Designing a minibinder against a Streptomyces zinc-finger protein

The target is a Streptomyces protein annotated as containing the C-terminal treble-clef zinc-finger domain of an elongation factor G-binding protein. The sequence used here may represent only one domain of it.

Target sequence: MHEPRADSRPHRSPRAESIAAQLAALTGSTPRLSVGAGRTRIETDLPPVLSDAGRHMLYATLASADDYGHEPDGGYIWVELHTRLPDPGALTSEQLQGLACAWCGARLYTCRSIGTIQLRPGLNGQLAETAELMVCSPVCATRHP

The site is mainly helical. It takes in target residues from Glu17 to Leu26 and from Ala53 to Ser64, along with the loop residues Thr30, Pro31 and Arg143.

The binder is a helical miniprotein of 69 residues, which at the outset has no reliably predicted position on the target.

Starting sequence: SRYLTREEAHELVEEVVEEYADEEIAERALEFAKAFFDNIYEFFGEDEVKIDEDDVREAVRQTIEYLRQ

All structures and binding outcomes here are computed in silico, not measured. Each mutant is made from, and compared with, the parent sequence, meaning the best design so far. Replacements are always in the binder.

1. Is K50G predicted to help or hurt? Result: it hurts. Binder Lys50 lies in a loop, and neither version settles into a dependable pose, so contacts cannot explain the difference. The starting design remains the parent sequence.

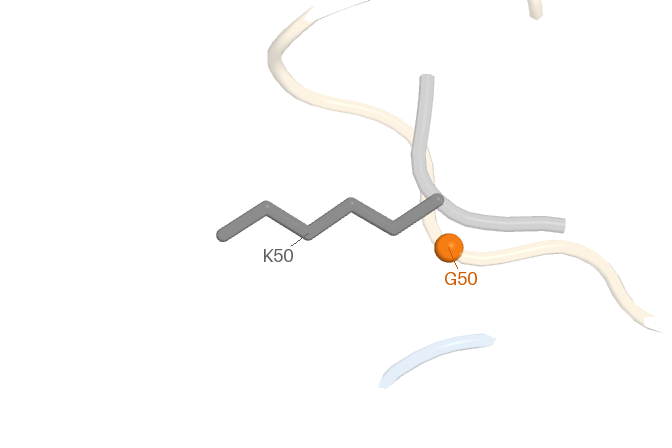
The K50G replacement, with the old side chain gray and the new one orange; target residues, blue in these close-ups, are too distant to be drawn here. Dashes in these pictures mark polar contacts in a single prediction; the text follows the consensus of the predictions, so the two can differ.

2. Is the F32K + A35Y + A59R mutant modelled to hold the target more tightly? Result: seemingly not; its grip loosens. The binder trades an aromatic ring in helix 2 for a charge, and alanines in helices 2 and 3 for bulky side chains. Its placement stays uncertain, and no single replacement can be blamed. All are dropped.

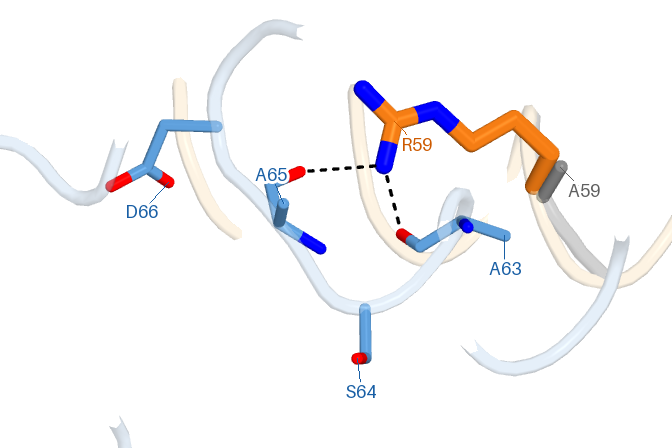
A59R near target Ala63, Ser64, Ala65 and Asp66, with the old binder laid onto the new pose.

3. How do R28Y + F43N affect the computed favourability of binding? Result: it goes down. Both positions are in binder helix 2, where a charged residue turns aromatic and an aromatic one turns small and polar. There is still no trustworthy pose from which to read a cause, and the parent sequence stands.

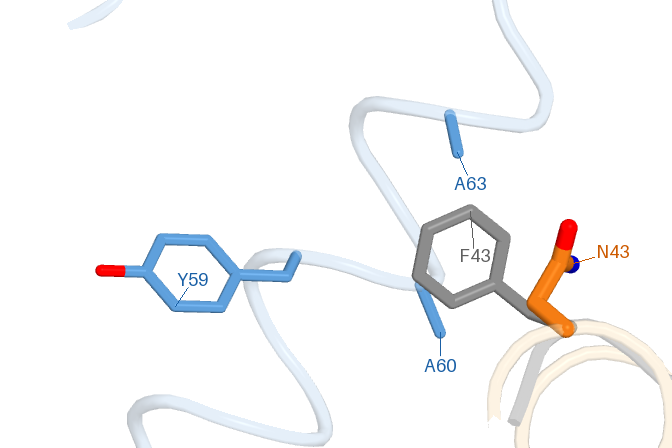
F43N with target Tyr59, Ala60 and Ala63.

4. Does Q62G help or hurt in the prediction? Result: it helps. A well-defined complex now appears, with Gly62 of binder helix 3 grazing target Ala25. Glycine usually costs a helix some stability, but removing the glutamine side chain may let this helix approach the target closely. The mutant becomes the parent sequence.

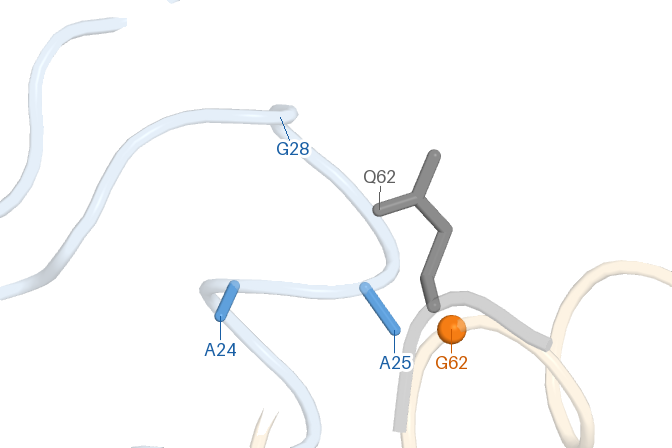
Q62G with target Ala24, Ala25 and Gly28.

5. Is the G62I mutant expected to grip more tightly? Result: seemingly not; its grip loosens greatly. The light contact with target Ala25 gives way to an unresolved pose. Since polar glutamine and nonpolar isoleucine both fare worse than glycine, the likely constraint is lack of room. Binder Gly62 stays.

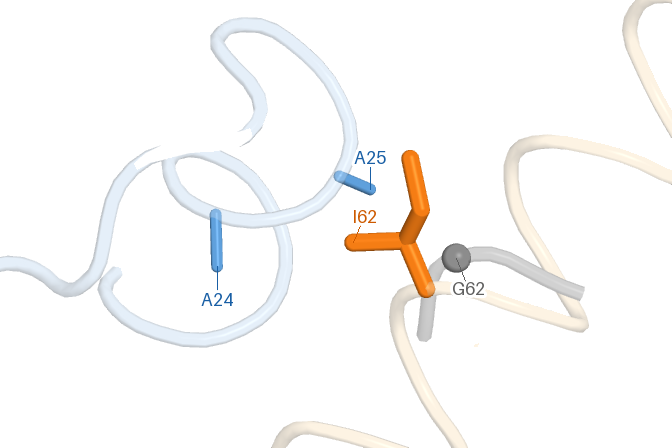
G62I with target Ala24 and Ala25.

6. What happens to the predicted favourability of binding with F36P + N39R + T63N? Result: it falls sharply, and the binder loses its defined position. In the parent sequence, binder Phe36 rests against target Gln22, Leu26 and Met57, binder Asn39 hydrogen-bonds to the backbone of target Ala60, and binder Thr63 brushes target Ala21 and Ala25. Proline in the middle of helix 2 is a plausible culprit, although the replacements are not tested separately. None is kept.

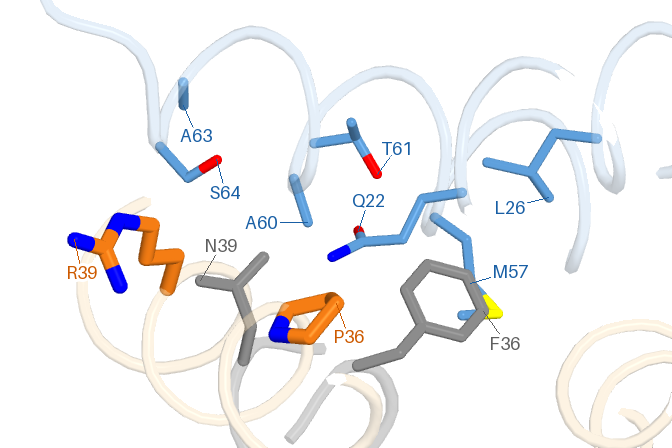
F36P + N39R with target Gln22, Leu26, Met57, Ala60, Thr61 and Ser64.

7. Is A35D computed to help or hurt? Result: it helps. Ala35 in binder helix 2 has no consistent partner, whereas aspartate just reaches target Ser18. A carboxylate is a reasonable neighbour for a serine hydroxyl, though so faint a contact only partly explains the gain. Asp35 enters the parent sequence.

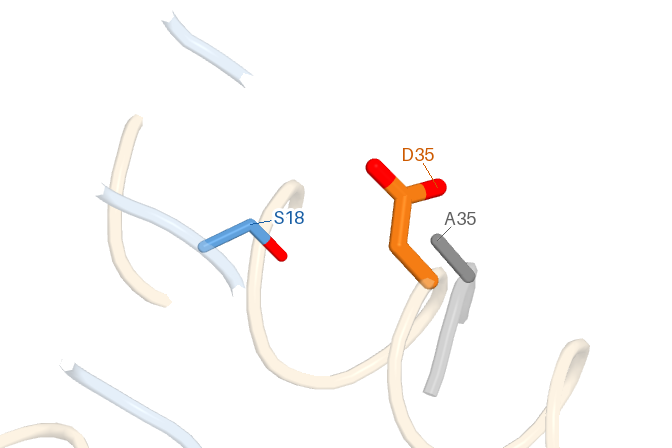
A35D with target Ser18.

8. Does the F32M mutant hold on more tightly in the model? Result: seemingly not; its grip stays similar. Phe32 in binder helix 2 lies against target Glu17 and Ser18, and methionine retains only the Ser18 contact. A sizeable nonpolar side chain appears sufficient here, with or without a ring. With nothing gained, Phe32 stays.

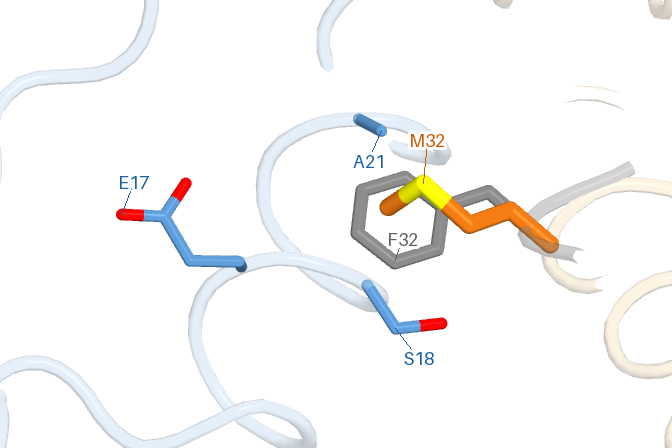
F32M with target Glu17, Ser18 and Ala21.

9. How does F43L affect the modelled favourability of binding? Result: it drops steeply. Phe43 in binder helix 2 covers target Tyr59, Ala60 and Ala63; with leucine, the complex is no longer predicted reliably. Leucine is also hydrophobic, so the broad, flat ring probably matters on this patch of alanines beside a tyrosine. That fits the poorer showing of mutant 3, which includes Asn43. Phe43 is retained.

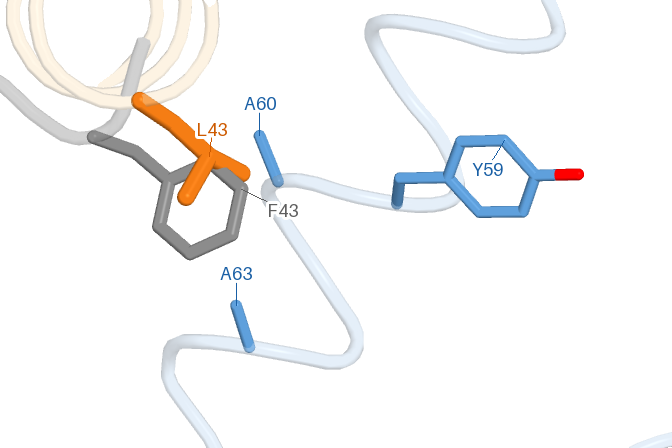
F43L with target Tyr59, Ala60 and Ala63.

10. Are F36Y + E48S + A59L predicted to help or hurt? Result: they hurt. Binder Tyr36 still contacts target Gln22 and Met57 and adds hydrogen bonds to target Thr61 and the Met57 backbone, but it loses target Leu26. In the binder loop, Ser48 gives up glutamate's slight contact with target His56. Binder Leu59 skims target Leu26 and Met57 as well as Ala25, which alanine already reaches. The contacts do not clearly account for the decline, and they show that extra hydrogen bonds need not improve a design. The mutant is set aside.

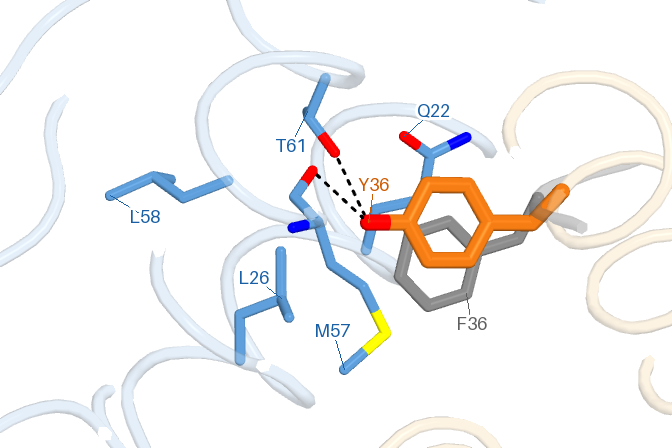
F36Y with target Gln22, Leu26, Met57, Leu58 and Thr61.

11. Is the D55G + T63I + Y66A mutant predicted to hold on more tightly? Result: seemingly not; its grip is far looser, and its pose becomes uncertain. All three positions are in binder helix 3. In the parent sequence, Asp55 lightly meets target Ala53 and Met57, Thr63 brushes target Ala21 and Ala25, and Tyr66 spreads over target Ala20, Ala21, Ala24 and Pro31. Removing that ring could be costly, but so could another helical glycine or added bulk at position 63. The parent sequence is unchanged.

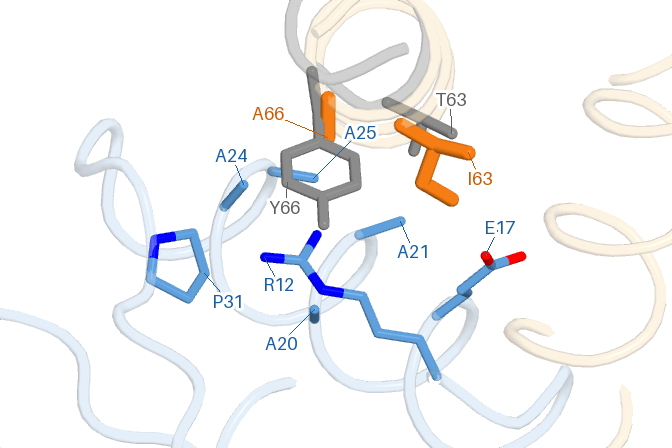
Y66A + T63I with target Glu17, Ala20, Ala21, Ala24, Ala25 and Pro31.

12. How is the computed favourability of binding affected by F44Y + E48R? Result: it goes up. Phe44 in binder helix 2 already leans on target His56. Tyrosine preserves that packing and adds hydrogen bonds to the histidine's side chain and backbone. Binder Arg48, like the glutamate before it, only grazes His56, while binder Lys50 now packs against that residue and bonds to it through its own backbone. The new hydroxyl is an attractive explanation, but the charge reversal may also contribute. Both replacements are carried forward.

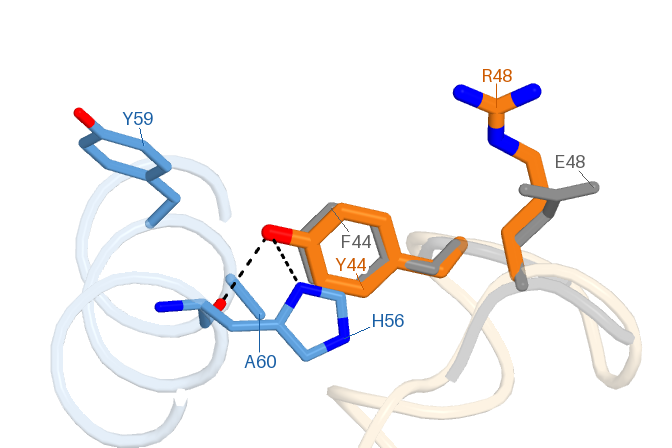
F44Y + E48R with target His56, Tyr59 and Ala60.

13. Do D35L + N39S help or hurt in the model? Result: they hurt. Binder Leu35 loses touch with target Ser18, and binder Ser39 lacks asparagine's hydrogen bond to the backbone of target Ala60. Binder Tyr44 also loses its bond to the side chain of target His56. This edge of helix 2 seems to need polar groups with enough reach, although the two effects cannot be separated. Neither replacement is adopted.

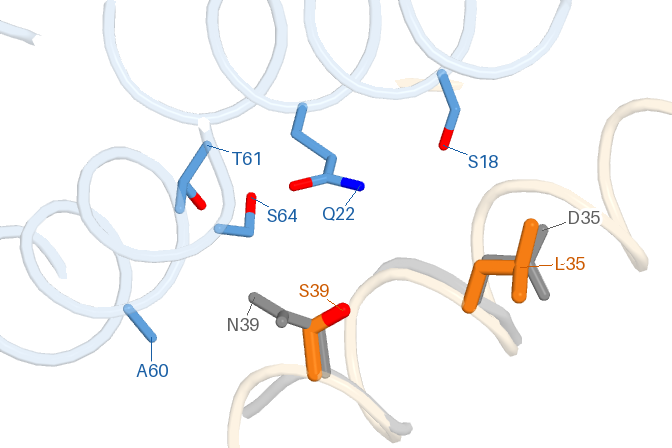
N39S + D35L with target Ser18, Gln22, Ala60, Thr61 and Ser64.

14. Is the N39L + I40A + Y44L mutant expected to hold the target more tightly? Result: seemingly not; its grip weakens drastically, and no dependable pose remains. Binder helix 2 gives up the amide of Asn39 that bonds to target Ala60, the bulk of Ile40 against target Met57 and Ala60, and the ring and hydroxyl of Tyr44 at target His56. Any of these losses could matter. The parent sequence stands.

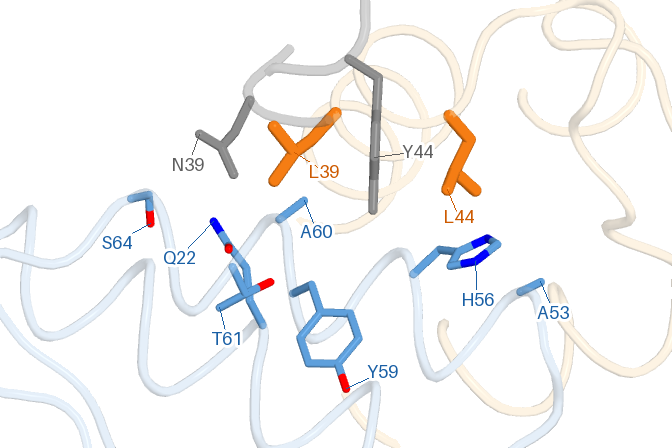
N39L + Y44L with target Gln22, His56, Tyr59, Ala60, Thr61 and Ser64.

15. How do F36L + V49A + D54A affect the predicted favourability of binding? Result: it goes up. Binder Leu36 keeps target Gln22 and Leu26 but releases Met57. In the binder loop, valine's light touch on target His56 becomes a hydrogen bond from the Ala49 backbone, while Lys50 loses its contacts there. Binder position 54, in helix 3, has no steady partner before or after. Elsewhere, binder Asp35 gains a hydrogen bond to target Ser18, and binder Asn39 exchanges the target's Ala60 backbone for Gln22 and Ser64. Smaller side chains may let the binder reseat itself, but the credit belongs to the set. This mutant becomes the parent sequence.

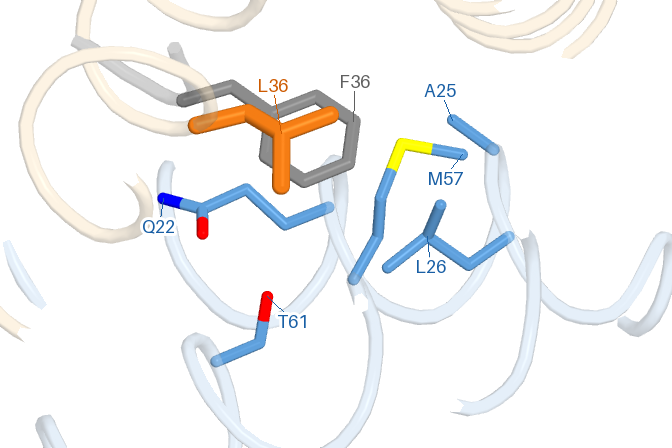
F36L with target Gln22, Ala25, Leu26, Met57 and Thr61.

16. Is I40T predicted to help or hurt? Result: neither. Ile40 in binder helix 2 sits firmly against target Met57 and Ala60, which the smaller threonine only skims. Binder Leu36 picks up packing on Met57 while binder Asp55 loses it, so the contacts may simply be redistributed. Ile40 stays.

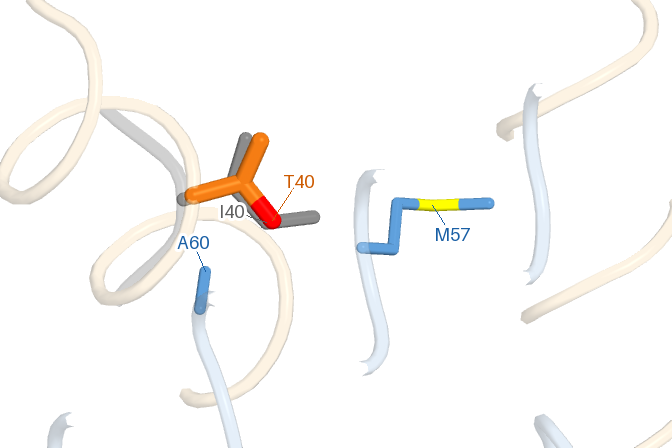
I40T with target Met57 and Ala60.

The best design overall is mutant 15, carrying A35D + F36L + F44Y + E48R + V49A + D54A + Q62G. It has a well-defined modelled interface and is predicted to bind far better than the starting design.

Final sequence: SRYLTREEAHELVEEVVEEYADEEIAERALEFAKDLFDNIYEFYGEDRAKIDEADVREAVRGTIEYLRQ

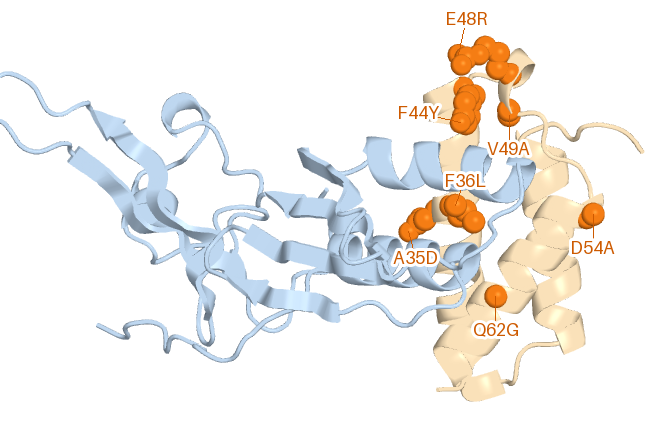
The final complex, with the target pale blue, the binder pale orange and the side chains that differ from the start as orange spheres.

The predictions favor a binder whose helix 2 carries most of the interface. They support an aromatic ring at binder position 43 over target Ala60 and Ala63, and tyrosine at 44 to pack and hydrogen-bond with target His56. Nonpolar side chains suit binder position 32 beside target Glu17, Ser18 and Ala21, position 36 against target Gln22 and Leu26, and position 40 against target Met57 and Ala60. Methionine is tolerated at 32 and threonine at 40. Polar partners complete this face: binder Asp35 bonds to target Ser18 and forms a salt bridge with target Arg143, and binder Asn39 bonds to target Gln22 and Ser64.

Beyond helix 2, the favored design offers the binder's Ala49 backbone to target His56 and sets binder Ile51 and Asp55 against target Met57. Binder Gly62 leaves room near target Ala25, binder Tyr66 covers target Ala21 and Ala24, and binder Gln69 hydrogen-bonds to target Thr30. The clearest things to avoid, each seen in a single replacement, are bulk at binder position 62 and loss of the ring at 43. On the weaker evidence of combined replacements, the predictions also discourage proline within helix 2, stripping the rings from 44 or 66, and giving up the polar pair Asp35 and Asn39.